User: The target is thiol peroxidase, an enzyme that reduces peroxides, and the binder is a 75-residue minibinder.

Target sequence: MAKTALKGNPVSTSGELPPKGSKAPPFKLVAADLSEKSPSDYAGKKKVLNIFPSIDTSVCATSVRTFNEKASGKDGVVVLNISVDLPFAAKRFCAAEGLEGVATLSAFRSTFPTDYGVKLMDGPMKGLLARAVVVLDENDDVLHRQLVDDIVHEPDYDAALAVL

Starting binder: GYYFFFDSEEEAEAAMQAFLRRVGAKSLPDLSEEGALRFMQMMLQQKIAFYRRRGDAEGLRNAEEELRLVEAELQ

Computed backbone of the complex, before any changes:
């Protein structure tokens, strides 16, 4: 288990993020159009996994917008915004924010939360995802990982972008 | 993450297990396409109750819109 916090209160995760330099675990996640996506759907691209508790919070919305602004237009890069929100929450968010090109993936029926060690195991957000960033190269090897030290803090965007 | 909108982990787990038994599935990944929509429907009903108790009008309106979308897909 790893540790993060919610407003300074300790929270445990289900495990560790995939180690830098390792092959990332596979995933099956549900896109806003209800299709299932796996790493093969993004083959040949570097992948920024923007992981967060819920699209319905302001910090999560800020992170989605910020990664979209800074990374989504780069050749060979895709940003995957991942939470356990149901796909229709992501669809509503993208429509309301004018972000229809943004990829949102739902872990609501996936083993991703445990496979990536990001499931919150205690506290008032138990069952949601920690705030984390994982950057994968074109072959799904881990270039960068960050478990954010408190769920209410933004990730280090510059550190994630530096490996792209 | 379905636990967040329930009063307790026990309530959430019981609701999930009852749902899986009702649809004949072993786990959430094993749900059919219709089963996944029905699970989403149940979760959105719970999300609506959660935001209603908190008096969160924006959260409630958003959850109600999401439920309408799920129900349209079930047509």
């Amino acid at each position: 288990m790893a540790k993060t916090a919610l407003k300074g209160n300790p929270v445990s995760t289900s495990g560790e993020l995939p180690p830098k330099g390792s092959k990332a675990p596979p995933f099956k996640l549900v896109a806003a159009d209800l299709s299932e996506k796996s790493p093969s759907d993004y083959a040949g691209k570097k992948k920024v996994l923007n992981i967060f508790p819920s699209i319905d919070t302001s910090v999560c919305a800020t992170s989605v917008r910020t990664f979209n602004e800074k990374a989504s237009g780069k050749d060979g890069v895709v940003v995957l915004n991942i939470s356990v929100d149901l796909p229709f929450a992501a669809k509503r968010f993208c429509a309301a924010e004018g972000l229809e090109g943004v990829a949102t993936l739902s872990a609501f029926r996936s083993t991703f939360p445990t496979d990536y060690g990001v499931k919150l195991m205690d506290g008032p957000m138990k069952g949601l995802l920690a705030r984390a960033v994982v950057v994968l190269d074109e072959n799904d090897d881990v270039l960068h990982r960050q478990l954010v030290d408190d769920i209410v803090h933004e990730p280090d965007y510059d550190a994630a972008l530096a490996v792209l | 993450g379905y636990y967040f909108f329930f009063d307790s982990e026990e309530e959430a787990e019981a609701a999930m297990q009852a749902f899986l038994r009702r649809v004949g599935a072993k786990s959430l990944p094993d749900l059919s396409e219709e089963g996944a929509l029905r699970f989403m429907q149940m979760m959105l009903q719970q999300k609506i109750a959660f935001y209603r108790r908190r008096g969160d009008a924006e959260g409630l309106r958003n959850a109600e819109e999401e439920l309408r979308l799920v129900e349209a897909e079930l047509q």

Where is the site?

Advisor: It centers on the target's hydrophobic Leu34, Leu86, Pro87, Phe88 and Phe108. Around them lie the charged Glu36, Asp56, Lys91, Arg92 and Arg109, and a loop from Pro124 to Leu128. All structures and outcomes here are computed, not measured. Each step mutates the best binder so far, called the template.

User: The first step is M40Q. Met40, in the binder's second helix, packs against the target's Leu86, Pro87, Phe88 and Phe108. Is it correct to expect the variant to outperform the template?

Advisor: No, it is predicted to underperform badly, with no reliable placement on the target. A polar amide probably suits this hydrophobic patch poorly.

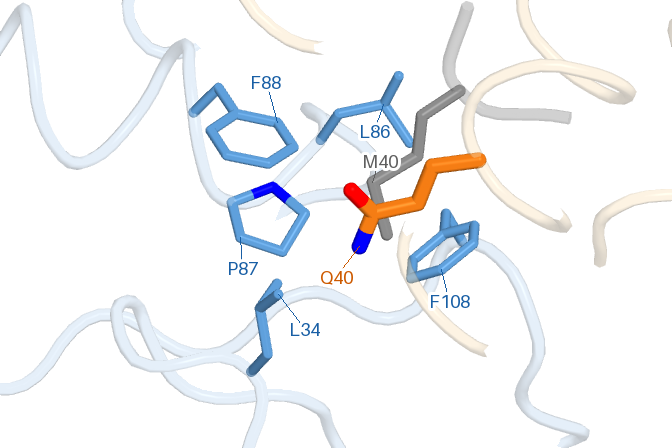
M40Q near the target's Leu86, Phe88 and Phe108, with the old side chain gray, the new one orange and target residues blue. Throughout, dashed lines are the polar contacts of just the one model drawn; a bond that most other predictions lack is treated as absent in the text.

User: Asn62, in the binder's third helix, rests against the target's Arg92. Is N62R predicted to bind more or less tightly?

Advisor: About equally, so the template stays. The arginine forms a salt bridge with the target's Asp56 but also lies against positive Arg92, so attraction and repulsion may cancel.

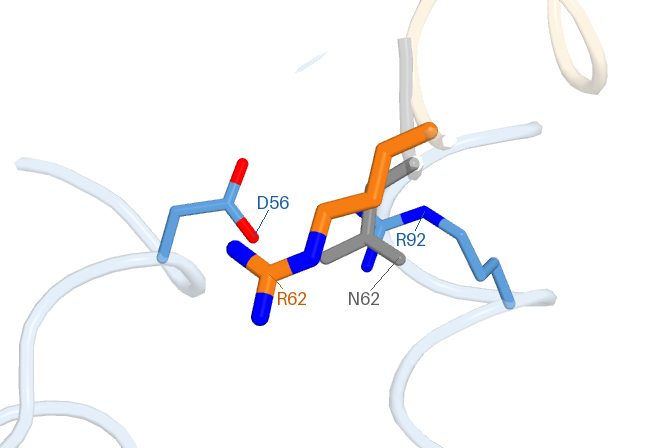
N62R with the target's Asp56 and Arg92.

User: The binder's loop residue Pro29 touches the target's Arg109, and Glu73 in the third helix touches the target's Leu34 and Phe88. Is P29D/E73R predicted to be worse?

Advisor: Yes, it is worse, and its position on the target is uncertain. Both mutations alter charge, and their effects cannot be separated.

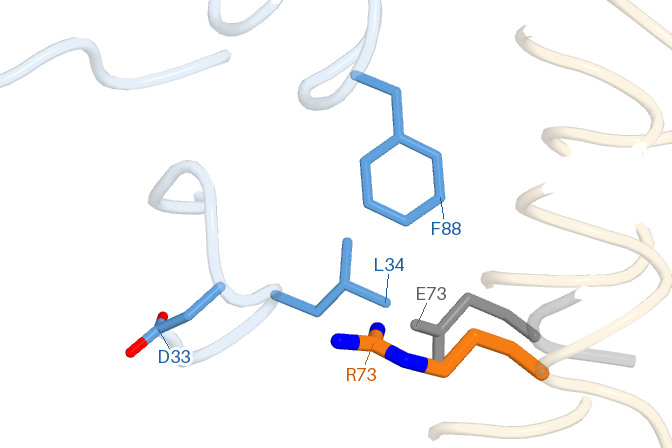
E73R near the target's Asp33, Leu34 and Phe88.

User: The binder's Gly1 makes a backbone hydrogen bond with the target's Gly127. With G1Y/N62R, which again replaces the asparagine beside the target's Arg92, does predicted binding go down?

Advisor: No, it stays about level, and neither mutation is kept. Tyr1 lies against the target's Phe108 and Arg62 behaves as before, but the glycine's hydrogen bond goes, as do contacts with the target's Lys126, Arg109 and Leu34. The tyrosine seems to trade some contacts for another.

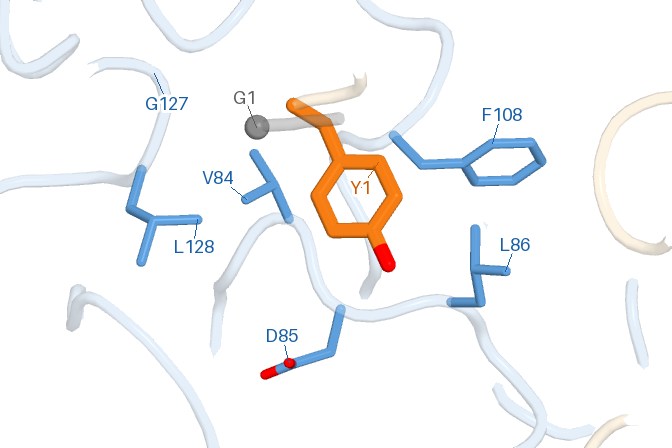
G1Y near the target's Leu86, Phe108 and Gly127.

User: N62E/V70W changes that same asparagine and the third helix's Val70, which contacts the target's Phe88. Should I expect it to beat the template?

Advisor: No, the prediction is far worse, with no trustworthy arrangement of the pair. Glutamate might complement the target's Arg92 but repel its Asp56, and tryptophan may crowd its Phe88. Either could be responsible.

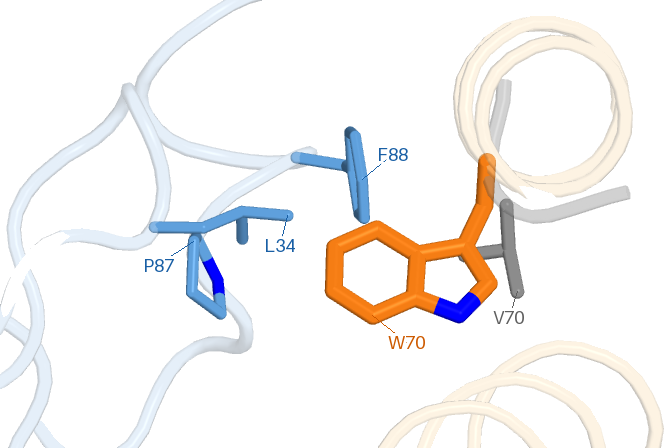
V70W overlaid on the template's pose, near the target's Leu34, Pro87 and Phe88.

User: The binder's loop residue Leu31 hydrogen-bonds through its backbone to the target's Arg109. Is modelled binding stronger or weaker with L31Y?

Advisor: Much weaker, and the binder finds no dependable position. Tyrosine has the same backbone atoms, so that contact doesn't explain the loss. The larger ring may disturb the loop.

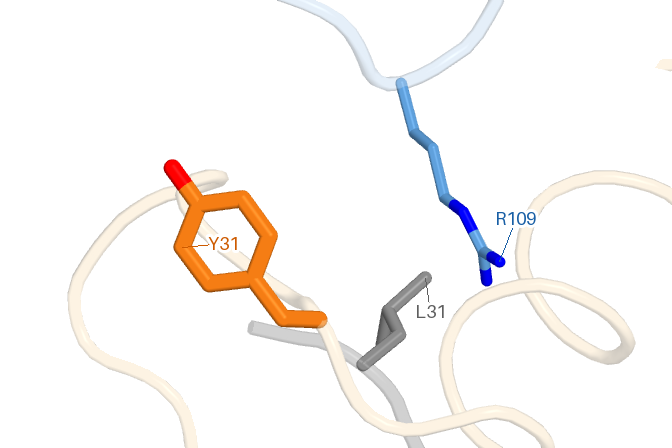
L31Y with the target's Arg109.

User: Phe4, near the binder's N-terminus, grazes the target's Pro124, while Leu69 in the third helix leans on the target's Phe88. Is F4W/L69V a worse binder in the model?

Advisor: Yes, it is worse, and its docking is doubtful. Valine offers less reach and favors helices less than leucine, but the bulkier tryptophan could also be the cause.

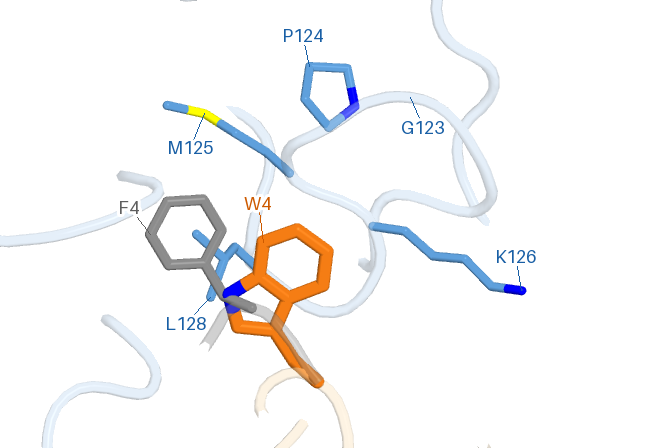
F4W beside the target's Pro124, Met125 and Leu128.

User: P29R replaces the loop proline that touches the target's Arg109. Does predicted binding drop?

Advisor: No, it rises, and this variant becomes the template. Arg29 lies against the target's Thr111. Longer reach or a freer backbone may help, though that contact alone explains little.

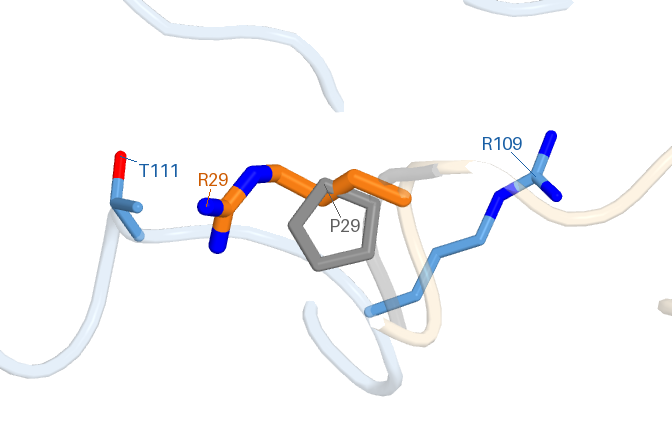
P29R with the target's Arg109 and Thr111.

User: In the binder's third helix, Glu65 touches the target's Arg92 and Leu69 the target's Phe88. Is E65P/L69D expected to outperform the new template?

Advisor: No, it is predicted to fall far short, without a credible pose. Proline tends to break helices, and aspartate puts a charge against an aromatic ring, so both are plausible causes.

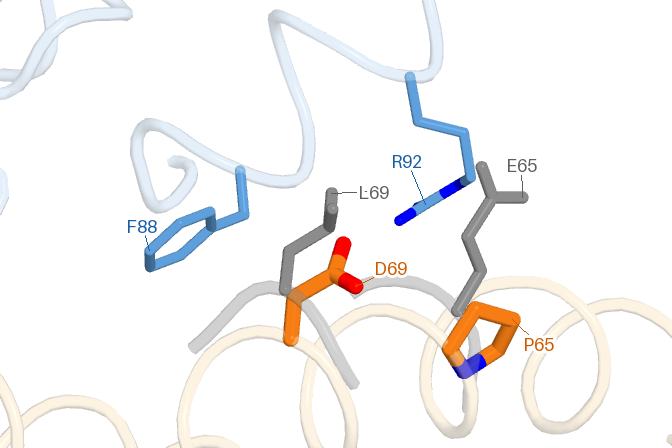
E65P/L69D with the target's Phe88 and Arg92.

User: The binder's Tyr3 brushes the target's Lys126, and Glu9 in the first helix forms a salt bridge with that lysine. Does Y3W/E9K come out tighter or looser in the prediction?

Advisor: Far looser, and the complex is poorly defined. Reversing the charge could turn attraction into repulsion, but the tryptophan's share is unknown.

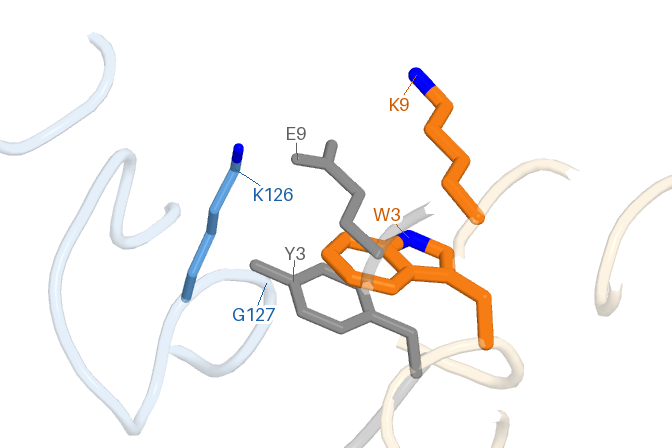
Y3W/E9K with the target's Lys126 and Gly127.

User: In the binder's second helix, Ala36 only just reaches the target's Arg109, and Leu44 sits on the target's Leu86. Is A36L/L44I predicted to bind worse?

Advisor: No, far better, and both mutations enter the template. Leu36 lightly touches the target's Phe108 and Arg109, and Ile44 stays on the target's Leu86. Elsewhere, the binder's Leu37 meets the target's Leu34, and Arg29 forms a salt bridge with the target's Glu36, though it also nears positive Arg109. The binder's Glu9 leaves the target's Lys126, and Glu73 leaves the target's Leu34. The pair seems to reseat the binder, and neither mutation can take sole credit.

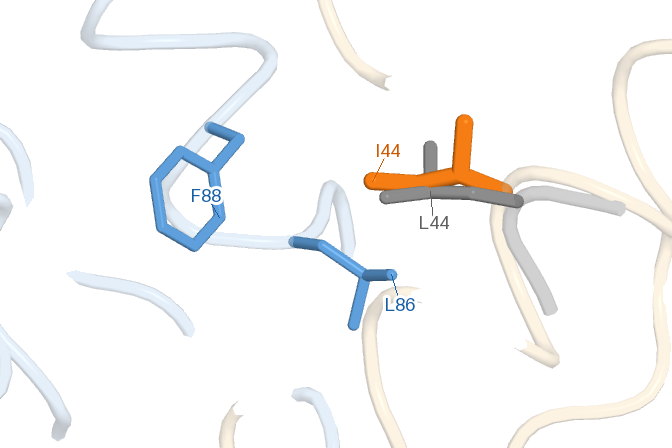
L44I with the target's Leu86 and Phe88.

User: The binder's Glu66, in the third helix, forms a salt bridge with the target's Arg92, touches its Phe88 and Ala89, and lies near its negative Asp56. The binder's Leu69 now contacts both Phe88 and Arg92. Does computed binding go down with E66K/L69I?

Advisor: Yes, steeply, and no convincing pose emerges. Lysine would face the target's Arg92 with a like charge, and branched isoleucine may fit differently, so the blame stays undivided.

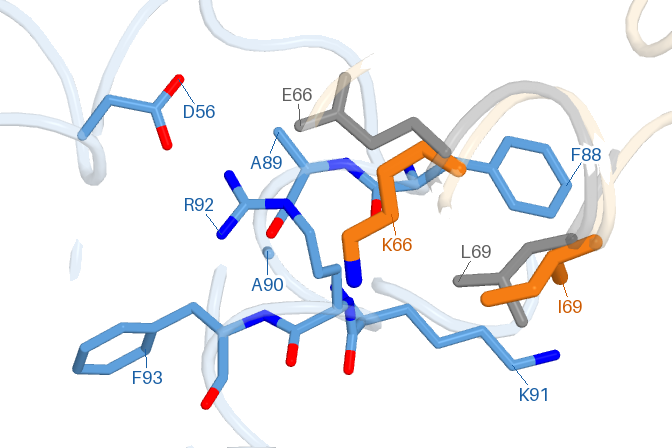
E66K/L69I overlaid on the template's pose, near the target's Asp56, Phe88 and Arg92.

User: The binder's Glu65 rests on the target's Arg92, and Glu73 now pairs with the target's Lys91 while touching its Phe88. Is it correct to predict a gain from E65N/E73L?

Advisor: No, a large loss, with the binder's placement unresolved. Removing two negative charges beside positive target residues is a likely reason, though neither mutation is tested alone.

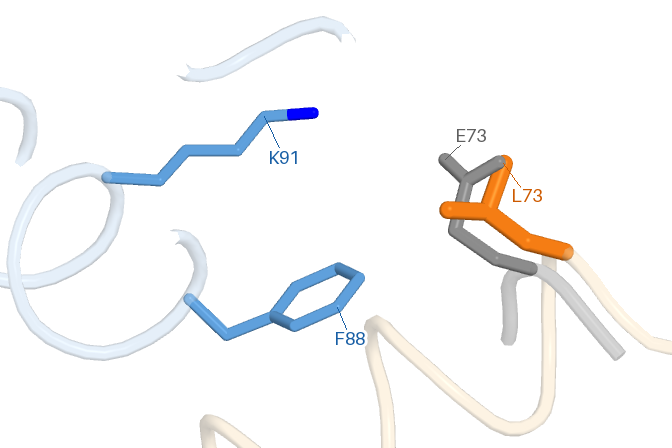
E73L with the target's Phe88 and Lys91.

User: The binder's Arg29 pairs with the target's Glu36, touches its Lys28 and lies near its Arg109. Leu69 still covers the target's Phe88 and Arg92. Is R29M/L69V expected to bind more or less strongly?

Advisor: Much less strongly. Met29 rests on the target's Arg109 with no salt bridge, and Val69 keeps only the target's Phe88. The binder also loses Phe4's contact with the target's Met125, Asn62's backbone hydrogen bond to Arg92, and Glu73's salt bridge with Lys91. Lost charge and shorter reach may both contribute.

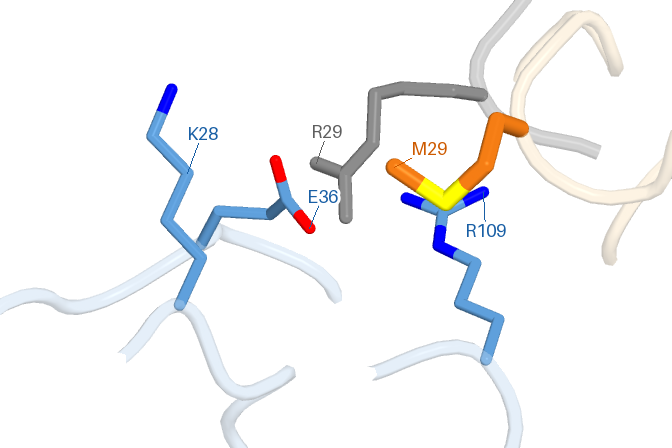
R29M with the target's Lys28, Glu36 and Arg109.

User: R29P/N62S replaces that same arginine, along with the asparagine whose backbone bonds to the target's Arg92. Is its predicted binding worse?

Advisor: Yes, far worse, and its pose is unreliable. Proline's return undoes an earlier gain and rules out the salt bridge with the target's Glu36, though serine may add to the loss.

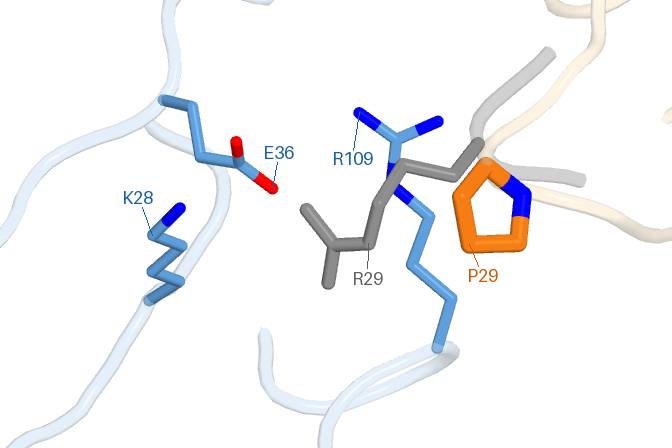
R29P with the target's Lys28, Glu36 and Arg109.

User: E66Y changes only the glutamate that pairs with the target's Arg92 and touches its Phe88 and Ala89. Does modelled binding decline?

Advisor: Yes, sharply, with no well-supported complex. Tyrosine cannot form the salt bridge and may be too bulky. Together with the lysine variant, this suggests the position suits glutamate.

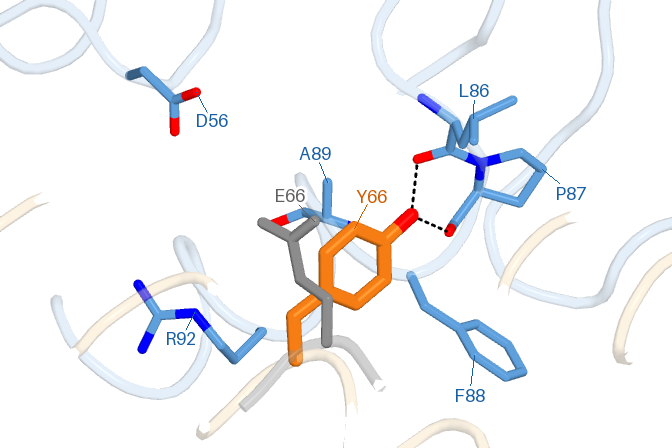
E66Y near the target's Asp56, Phe88, Ala89 and Arg92.

User: The binder's loop residue Leu28 touches the target's Arg109 and bonds to it through the backbone. Does L28Q/L69W, which also replaces the leucine on the target's Phe88 and Arg92, outperform the template in the prediction?

Advisor: No, it does far worse. Gln28 keeps both interactions, and Trp69 even adds the target's Lys91. However, the binder's Leu37 leaves the target's Leu34, Asn62 loses its hydrogen bond, and Glu73 loses its salt bridge. The large ring may displace its neighbors, though glutamine could also matter.

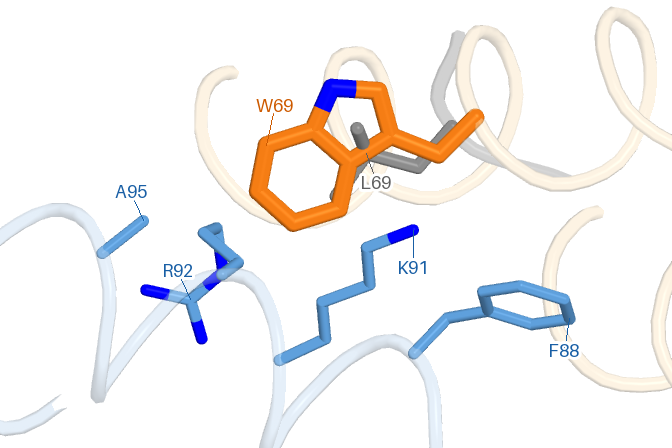
L69W with the target's Phe88, Lys91 and Arg92.

User: Neither Phe5, in the binder's opening loop, nor Gly35, in its second helix, touches the target consistently. Is F5Y/G35D predicted to bind more or less tightly?

Advisor: More tightly, so both join the template. Tyr5 only grazes the target's Asp56, and Asp35 has no lasting partner, so contacts hardly explain the gain. Replacing glycine might steady the helix.

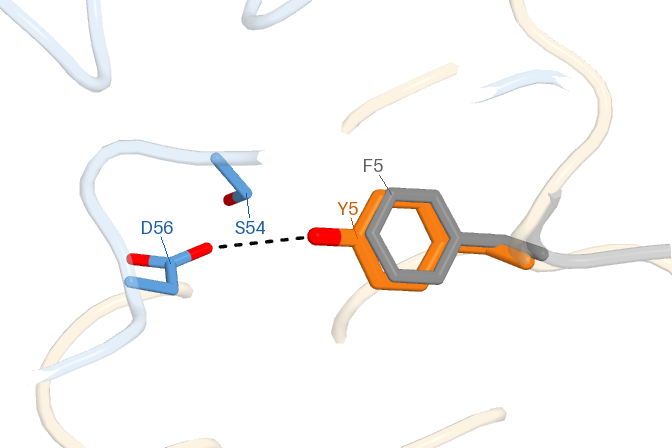
F5Y with the target's Ser54 and Asp56.

User: Met43, in the binder's second helix, lies against the target's Leu86. Is M43S worse in the prediction?

Advisor: Yes, it is worse and is not kept. Ser43 scarcely reaches the target's Leu86, and the binder's Tyr2 loses contact with it too. A small polar side chain probably leaves that leucine poorly covered.

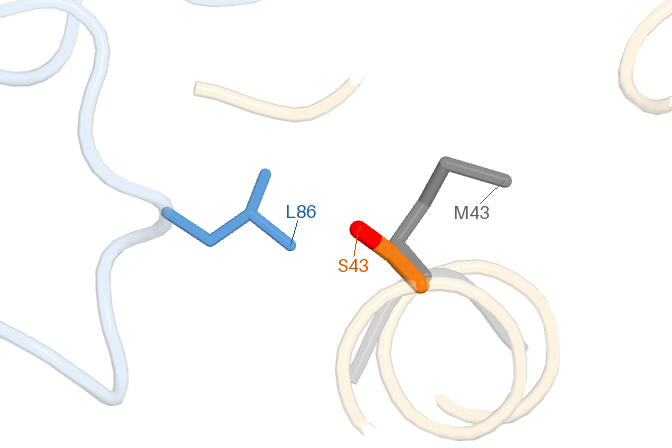
M43S with the target's Leu86.

User: Which design is best overall?

Advisor: The one carrying F5Y/P29R/G35D/A36L/L44I, which is predicted to bind far better than the start, with a confidently modelled interface.

Final binder: GYYFYFDSEEEAEAAMQAFLRRVGAKSLRDLSEEDLLRFMQMMIQQKIAFYRRRGDAEGLRNAEEELRLVEAELQ

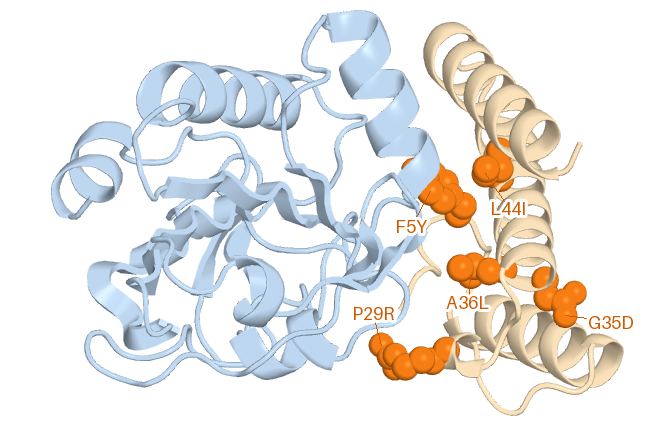
The whole final complex, with the target pale blue, the binder pale orange and side chains that differ from the start as orange spheres.

User: What does this target want from a binder?

Advisor: The predictions favor hydrophobic cover at the center. The binder's Met40 lies across the target's Leu34, Leu86, Pro87 and Phe88, with Leu37 alongside. The binder's Tyr2, Met43 and Ile44 cover the target's Leu86, Leu36 and Phe39 meet its Phe108, and Leu69 and Val70 meet its Phe88.

At the rim, they favor complementary charges: the binder's Glu66 for the target's Arg92, Glu73 for Lys91, and Arg29 for Glu36. The binder's Lys47 also pairs with the target's Asp56, but goes untested.

They disfavor polar replacements at binder positions 40 and 43, and tyrosine at 31 or 66. Every variant replacing the binder's Leu69 or Glu73 also fares worse, though always with a second mutation. An added contact is not enough either: the predictions favor side chains that fit while preserving the surrounding packing and salt bridges.